Side-chain substitutions at the interface of an antibody Fv and a TrmB-domain protein

The target is a Caldalkalibacillus protein containing the N-terminal domain of the transcription regulator TrmB. Its site comprises a short loop and the surrounding helices. All structures and effects on binding described here come from computation, not experiment.

Target sequence: MPCTQPESFLSSTEIRFYLQALLDQPLTETELSKQVQHPLFKVRSTVRELARLGYVQQEEHVSLTEKGLTYLRGAQETQDT

Starting Fv, numbered sequentially along each chain: VH: EVQLVQSGAEVKKPGASVKVSCKASGYTFLLYSMHWVRQAPGQGLEWMGRIRPVSGKTNYAQKFQGRVTMTRDTSISTAYMELSRLRSDDTAVYYCARNVMDYWGQGTLVTVSS VL: QSVLTQPPSVSEAPRQRVTISCSGSSSNAGEIRIHWYQQLPGKAPKLLIYYNHYRFAGVSDRFSGSKSGTSASLAISGLQSEDEADYYCAAADSRTGEWVFGGGTKLTVL

This is the structural model for those sequences.
Amino acid sequence: MPCTQPESFLSSTEIRFYLQALLDQPLTETELSKQVQHPLFKVRSTVRELARLGYVQQEEHVSLTEKGLTYLRGAQETQDT
Amino acid sequence: EVQLVQSGAEVKKPGASVKVSCKASGYTFLLYSMHWVRQAPGQGLEWMGRIRPVSGKTNYAQKFQGRVTMTRDTSISTAYMELSRLRSDDTAVYYCARNVMDYWGQGTLVTVSS
Amino acid sequence: QSVLTQPPSVSEAPRQRVTISCSGSSSNAGEIRIHWYQQLPGKAPKLLIYYNHYRFAGVSDRFSGSKSGTSASLAISGLQSEDEADYYCAAADSRTGEWVFGGGTKLTVL
Repeated sequence: MPCTQPESFLSSTEIRFYLQALLDQPLTETELSKQVQHPLFKVRSTVRELARLGYVQQEEHVSLTEKGLTYLRGAQETQDT
Repeated sequence: EVQLVQSGAEVKKPGASVKVSCKASGYTFLLYSMHWVRQAPGQGLEWMGRIRPVSGKTNYAQKFQGRVTMTRDTSISTAYMELSRLRSDDTAVYYCARNVMDYWGQGTLVTVSS
Repeated sequence: QSVLTQPPSVSEAPRQRVTISCSGSSSNAGEIRIHWYQQLPGKAPKLLIYYNHYRFAGVSDRFSGSKSGTSASLAISGLQSEDEADYYCAAADSRTGEWVFGGGTKLTVL
């Protein structure tokens, strides 16, 4: 097993959905809410969890970390089979 | 397969406007940003701006602010770039490119001549 | 404003290795993430490397990217005549989301 993920209430599909939305630019939580079409309270909760997992960081904008990029690339490349 | 197919070449006079289309297929149009990039003959790539299809929100390069308008029609998965008050130095190939510019359209030559 | 500086040209013999540099001049607080594009003569650009070092799908492992500080490099090993092209680095400004391209580097395989 190449890589294990920390336990989370987020599915791998939902994690990828959020991280993909950040790929070409960092977004504020409001912008991310519009991009993923989720209510702001859910986006705030999701971003907090993504940050806890180490996949994003946040100042004014939510942005991908190296760990988040590695997760996104790994989930796309290795492993549906 | 992801494809971005752009409208055909255009010849314009100075002072006119041009609107270039970019029709996307092979992916979920709403989920990925669309960039517009131009390249004057013999020159490098120049980023013009980006639109987010789900909201229609745009970010324009400062150089083009006030002359460029980027829109989309989500029902036909098509992005548009309109450049107004054309001048001869706007002669270039105009590309659409999605996301981190991982896929590019074939380019649209716009020639501006008197 | 962010600026990405590339050498205007590089050349190297077939089968050798070449590097193309991309230097950022920036006072931004955020980390600059560099993407690399190849443009063959008369063609649209295509993505080679994104986020400093991830190879895009279908790109040969002869292409690799690296970054140290504000300086990034694209390396091409085993040079082939088909690698003659213009190469661009690009980055998004982390504060504004605006993108900028480097000036481009013409690669000649001698």

Initially, heavy-chain Ser33, His35, Arg50 and Arg52 and light-chain Trp99 gather around Asp24 in the target's loop. Light-chain CDR-L2 meets target Leu23 and the helix bearing Glu66, Leu69, Thr70 and Arg73. Each round is compared with the baseline, the best design so far.

1. Light-chain Tyr51→Arg/Asn52→Tyr scores far below the baseline. Tyr51 packs against target Leu23 and Leu69 and hydrogen-bonds to the Leu23 backbone, whereas Asn52 has no steady contact. The variant cannot be placed reliably, but a charged side chain plausibly suits these leucines less than an aromatic ring does.

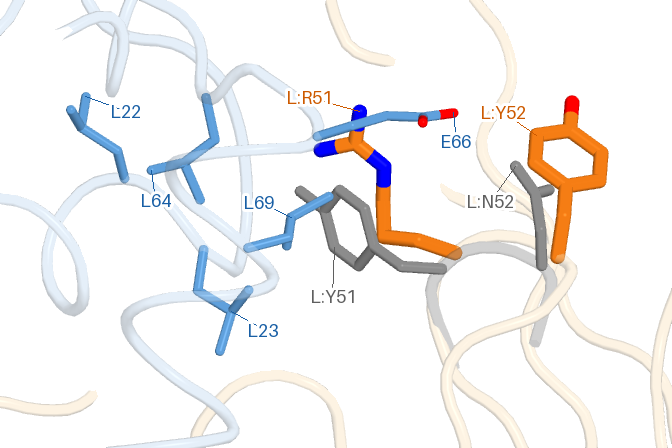
Light-chain Tyr51→Arg/Asn52→Tyr near target Leu23 and Leu69, with old side chains gray, new ones orange and target residues blue. Only one of the repeated predictions is pictured each time, with dashes for its possible hydrogen bonds; the text goes by what most predictions agree on, which may be fewer bonds.

2. With heavy-chain His35→Asp/Arg52→Lys/Val100→Ile and light-chain Ser94→Thr, computed binding drops sharply. All three original heavy-chain residues contact target Asp24, while Ser94 only grazes target Pro26. The new geometry is uncertain; repulsion between the introduced aspartate and Asp24 is one possible cause.

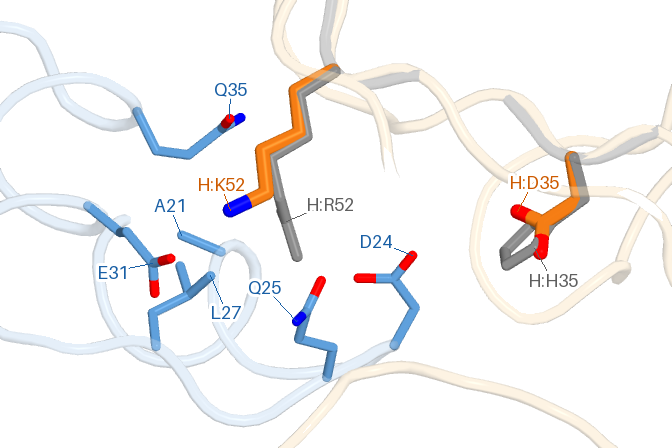
Heavy-chain Arg52→Lys/His35→Asp, overlaid on the baseline pose near target Asp24 and Gln25.

3. Heavy-chain Leu30→Asp/Leu31→Phe/Arg52→Thr with light-chain Arg95→Tyr is less likely to bind, by the model. Leu30 and Arg95 are peripheral, but Leu31 rests on target Phe17, and Arg52 forms a salt bridge with target Asp24 that threonine cannot reproduce. Without a dependable structure, the cause remains open.

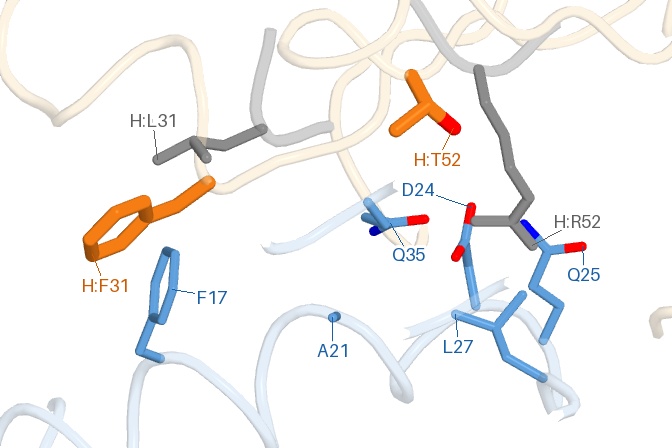
Heavy-chain Arg52→Thr/Leu31→Phe beside target Phe17, Asp24 and Gln25.

4. Heavy-chain Ser33→Asn with light-chain Tyr54→Leu is predicted to destabilize the complex. Ser33 hydrogen-bonds to target Asp24, and Tyr54 lies against target Leu69 and Arg73 while bonding to Thr70. No clear pose emerges, though leucine lacks a hydrogen-bonding side chain and asparagine may fit poorly in serine's place.

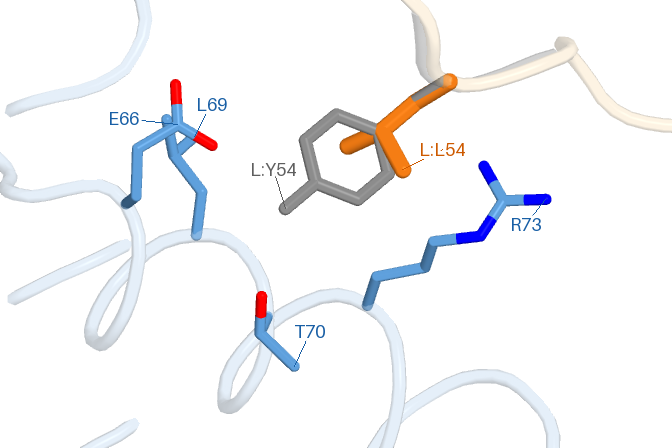
Light-chain Tyr54→Leu, superimposed on the baseline pose at target Leu69, Thr70 and Arg73.

5. Light-chain Arg55→Tyr/Ala92→Tyr scores above the baseline. Tyr55 keeps the backbone hydrogen bond to target Arg73 and adds packing against it. Where Ala92 hardly reaches target Asp24, Tyr92 covers Gln25 and Pro26 and hydrogen-bonds to Gln25. The added surface probably outweighs the packing that heavy-chain Val100 loses, although neither tyrosine is tested alone. Both are carried forward.

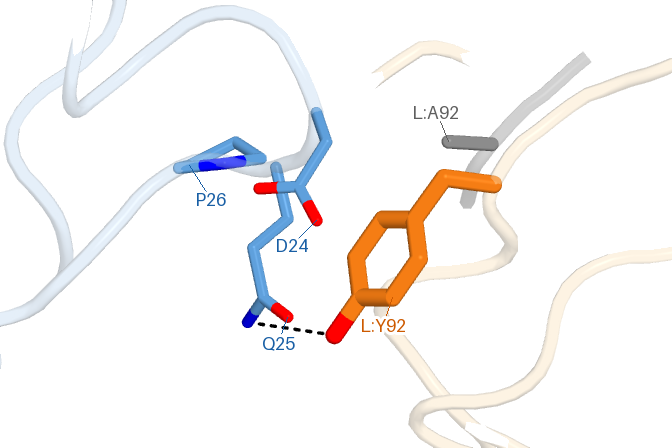
Light-chain Ala92→Tyr beside target Asp24, Gln25 and Pro26.

6. Heavy-chain Leu30→Gly/Tyr32→Phe with light-chain Tyr51→Ser/Tyr55→Asn sends computed binding far down. Leu30 is marginal, but the three tyrosines pack against target Gln20, Leu23 and Arg73, respectively. The variant's placement is unresolved; removing both light-chain rings may leave too little surface against the target.

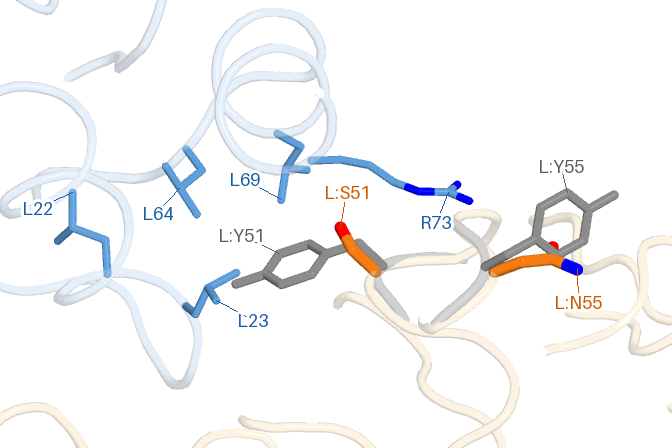
Light-chain Tyr51→Ser/Tyr55→Asn, laid onto the baseline pose near target Leu23, Leu69 and Arg73.

7. Heavy-chain Ser33→Thr/Arg52→Tyr with light-chain Tyr55→Arg/Tyr92→Ala scores far below the baseline. Thr33 preserves the hydrogen bond to target Asp24, while position 52 exchanges its contacts with target Gln25 for packing on Gln35. The light-chain reversions surrender the contacts gained in round 5, which probably explains part of the decline.

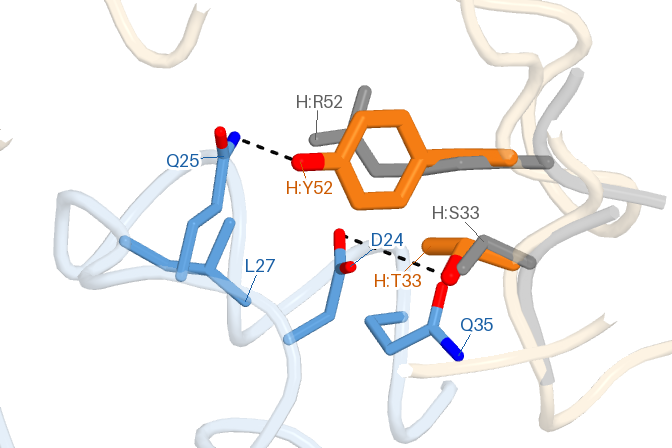
Heavy-chain Arg52→Tyr/Ser33→Thr with target Asp24, Gln25 and Gln35.

8. Heavy-chain His35→Ala/Arg52→Thr with light-chain Tyr54→Arg/Trp99→Arg is predicted to destabilize the complex severely. In the baseline, His35 brushes target Asp24, Arg52 bonds to Gln25, Tyr54 to Glu66 and Thr70, and Trp99 to the Asp24 backbone. The new contacts are uncertain, but flexible, charged arginines may be poor replacements for two packed rings.

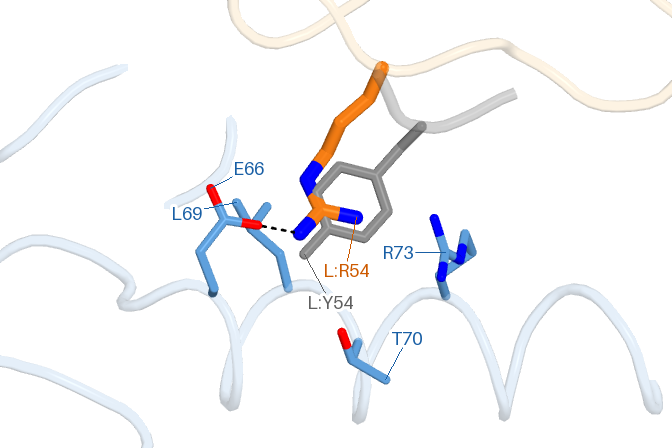
Light-chain Tyr54→Arg near target Glu66, Leu69, Thr70 and Arg73.

9. With heavy-chain Leu31→Asn/Arg52→Val/Asn99→Gln and light-chain Gly97→Arg, computed binding goes up. Whereas Asn99 only skims the target, Gln99, one methylene longer, hydrogen-bonds to the Gln20 backbone and packs against Leu23. Asn31 still meets target Phe17, and its backbone hydrogen bond moves from Gln35 to Gln20. Val52 leaves target Gln25 for Gln35, and Arg97 just reaches target Glu31. Heavy-chain Val100 regains contact with Leu23 and Asp24, while light-chain Tyr92 loses its hydrogen bond. A closer CDR-H3 fit may explain the gain, but no substitution is isolated. All four enter the baseline.

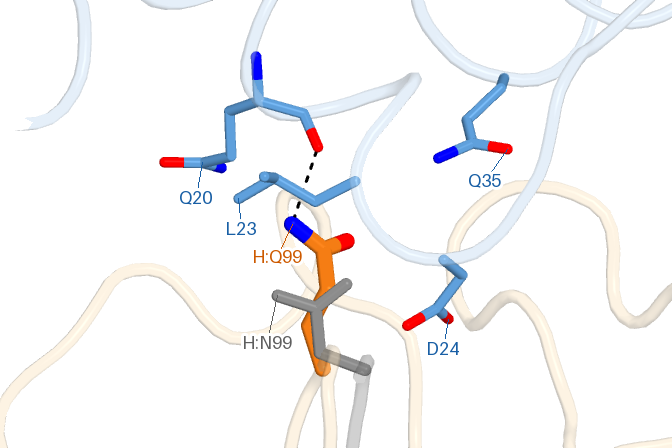
Heavy-chain Asn99→Gln beside target Gln20, Leu23 and Asp24.

10. Heavy-chain His35→Asp with light-chain Tyr92→Thr is much less likely to bind, by the model. Asp35 loses histidine's hydrogen bond to target Asp24, and Thr92 contacts Asp24 instead of Gln25 and Pro26. The pose shifts, and heavy-chain Ser33 also loses its bond to Asp24. As in round 2, an acid at position 35 may be repelled.

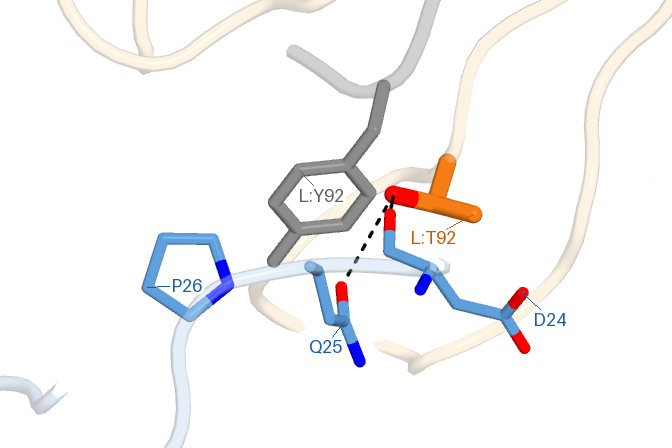
Light-chain Tyr92→Thr at target Asp24, Gln25 and Pro26.

11. Heavy-chain Arg50→Asp with light-chain Tyr54→Asp scores far below the baseline. Arg50 pairs with target Asp24 and bonds to Gln25, while Tyr54 spans the target helix from Glu66 to Arg73. Although no trustworthy pose results, each substitution plausibly sets a negative charge against a target carboxylate.

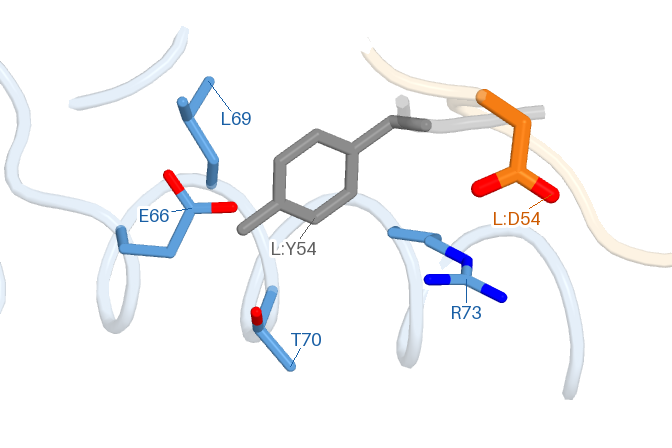
Light-chain Tyr54→Asp with target Glu66, Leu69, Thr70 and Arg73.

12. Light-chain Tyr50→Trp/Tyr54→Trp lowers computed binding. Framework position 50 stays at the fringe of the interface. Trp54 still packs along the target helix but lacks tyrosine's hydrogen bonds to Glu66 and Thr70, and light-chain His53 also loses its bond to Glu66. Aromatic bulk alone therefore seems insufficient here.

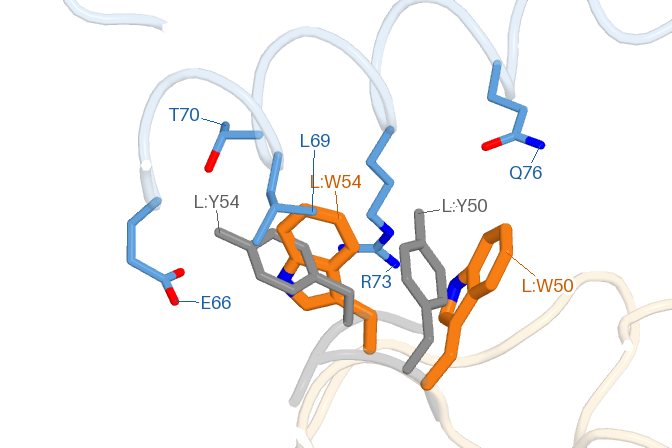
Light-chain Tyr54→Trp/Tyr50→Trp near target Glu66, Thr70, Arg73 and Gln76.

13. Heavy-chain Arg50→Leu/Gln99→Phe is predicted to destabilize the complex greatly. Neither hydrophobic side chain can replace the salt bridge from Arg50 to target Asp24 or the bond from Gln99 to the target Gln20 backbone. Unsatisfied polar groups are a likely cost, though the variant's arrangement is undetermined.

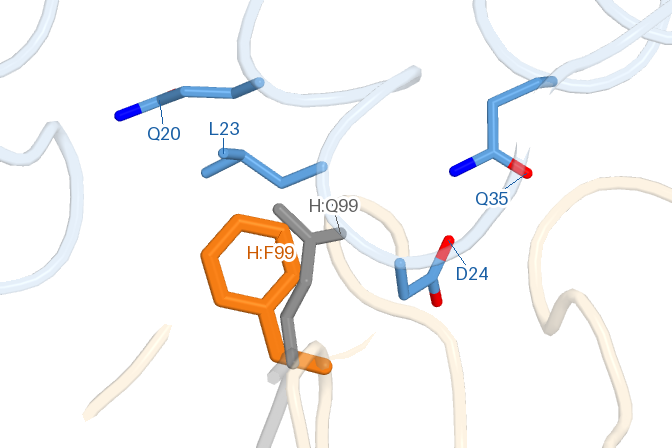
Heavy-chain Gln99→Phe beside target Gln20, Leu23 and Asp24.

14. Heavy-chain Asn31→Asp/Ser33→Asp scores below the baseline. Asp31 keeps the backbone bond to target Gln20 but leaves Phe17. Asp33 gains a bond to target Gln35, yet puts a like charge beside Asp24, serine's former partner. The salt bridge from heavy-chain Arg50 also disappears, suggesting that the added charge disturbs the surrounding network.

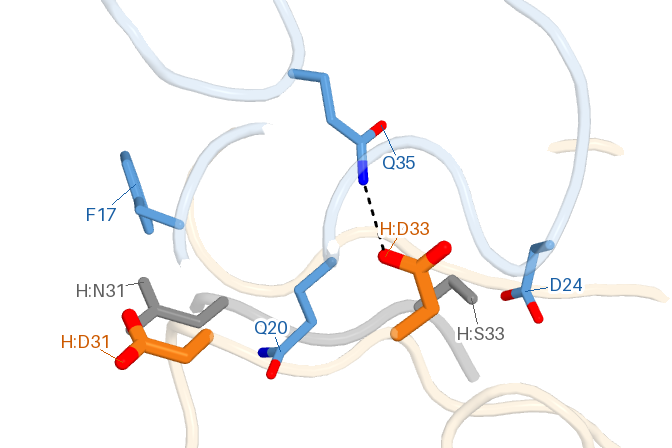
Heavy-chain Ser33→Asp/Asn31→Asp with target Phe17, Gln20, Asp24 and Gln35.

15. With heavy-chain Tyr32→Gln/Arg50→Lys/Gln99→Ser and light-chain Tyr51→Ile, computed binding falls steeply. Lys50 retains the salt bridge to target Asp24, and Gln32 adds a hydrogen bond to target Gln20. However, Ser99 and Ile51 lose their predecessors' bonds to the target backbone, and neither packs against Leu23. These shorter side chains are the likelier liability.

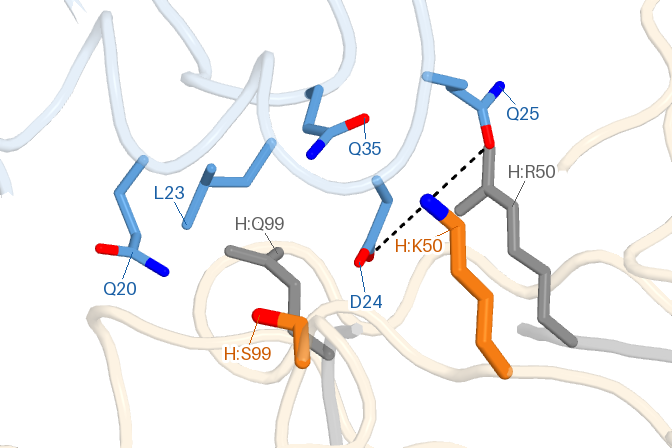
Heavy-chain Arg50→Lys/Gln99→Ser near target Gln20, Leu23, Asp24 and Gln25.

16. Heavy-chain Tyr32→Ala/Ser33→His/Val100→Ile with light-chain Tyr50→Ile is far less likely to bind, by the model. Ala32 gives up packing against target Gln20, Ile100 retains only glancing contact with Leu23 and Asp24, and Ile50 loses a faint contact with Arg73. His33 bonds to target Asp24 and Gln35, but heavy-chain Arg50 loses its salt bridge, perhaps crowded out by the ring.

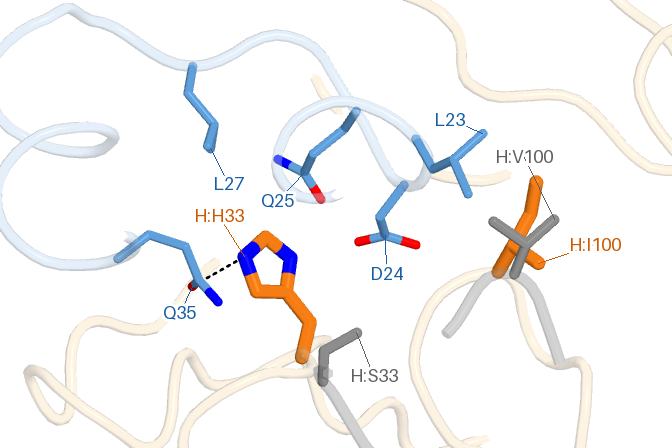
Heavy-chain Ser33→His/Val100→Ile beside target Leu23, Asp24, Gln25 and Gln35.

17. Heavy-chain Ser33→Thr with light-chain Tyr55→Leu scores about level with the baseline, which is retained. Threonine, also a small alcohol, keeps the bond to target Asp24. Tyr55 by now only brushes target Arg73, as does Leu55. Both substitutions appear tolerated, suggesting that Thr33 is not the main problem in round 7.

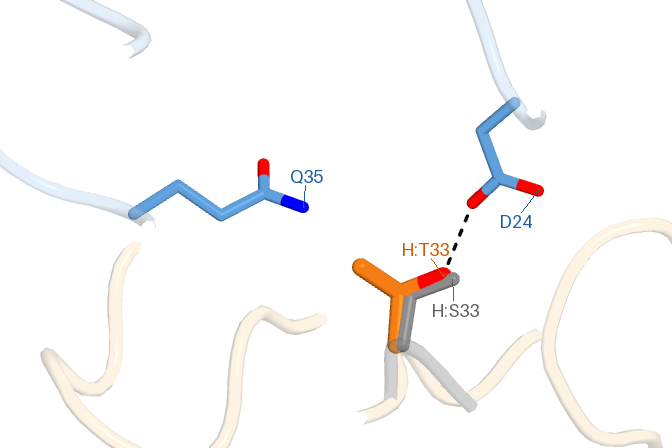
Heavy-chain Ser33→Thr with target Asp24 and Gln35.

18. Heavy-chain Asn59→His with light-chain His53→Leu scores far below the baseline. Position 59 loses only a marginal contact with target Gln25. Leu53 forfeits histidine's hydrogen bond to target Glu66, light-chain Tyr54 loses a bond to the same glutamate, and heavy-chain Asn31 leaves target Phe17. Depriving Glu66 of partners is a plausible explanation.

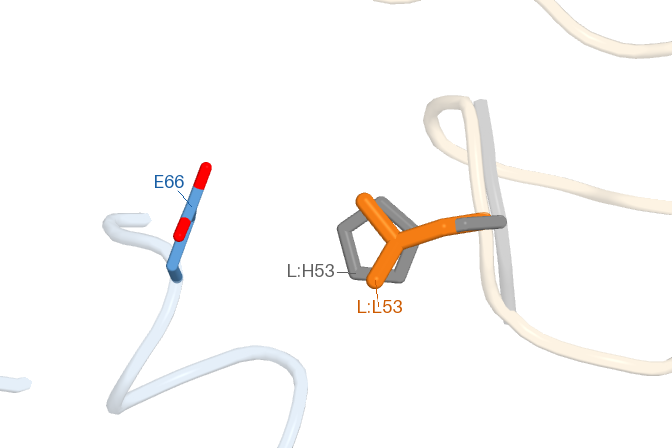
Light-chain His53→Leu beside target Glu66.

The best design combines rounds 5 and 9, carrying heavy-chain Leu31→Asn/Arg52→Val/Asn99→Gln and light-chain Arg55→Tyr/Ala92→Tyr/Gly97→Arg. Its computed binding is far above that of the starting Fv, and its interface is predicted with confidence.

Final sequence: VH: EVQLVQSGAEVKKPGASVKVSCKASGYTFLNYSMHWVRQAPGQGLEWMGRIVPVSGKTNYAQKFQGRVTMTRDTSISTAYMELSRLRSDDTAVYYCARQVMDYWGQGTLVTVSS VL: QSVLTQPPSVSEAPRQRVTISCSGSSSNAGEIRIHWYQQLPGKAPKLLIYYNHYYFAGVSDRFSGSKSGTSASLAISGLQSEDEADYYCAAYDSRTREWVFGGGTKLTVL

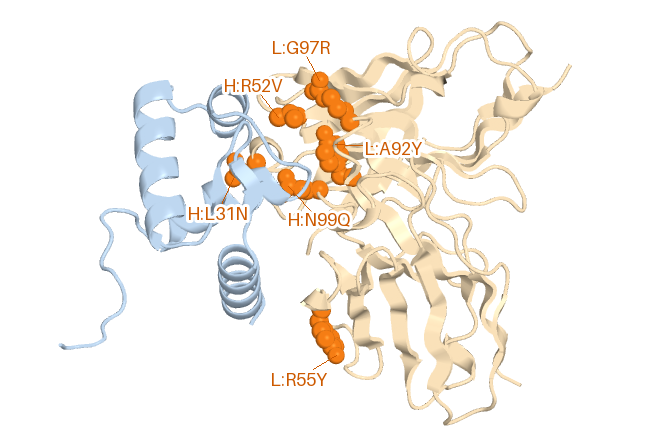
The final complex, with the target pale blue, the Fv pale orange and side chains that differ from the start as orange spheres.

Because every round combines substitutions, the preferences of single positions are inferred. Around target Asp24, the predictions favor a positive charge supported by neutral hydrogen-bond donors: heavy-chain Arg50, His35 and a small hydroxyl side chain at position 33, with light-chain Trp99 packed alongside. At target Gln20 and Leu23, they favor side chains long enough both to pack and to bond to the backbone, namely heavy-chain Gln99 and light-chain Tyr51, accompanied by heavy-chain Tyr32 and Val100. Along the helix bearing Glu66 and Thr70, they favor the polar rings of light-chain His53 and Tyr54, and over Gln25 and Pro26, the broad face of light-chain Tyr92.

Heavy-chain position 52 need not be charged, and light-chain position 55 appears to accept leucine. The predictions disfavor acids near target Asp24 or Glu66, bulky residues at heavy-chain position 33, and replacements that strip the ring or hydroxyl from light-chain Tyr51 and Tyr54.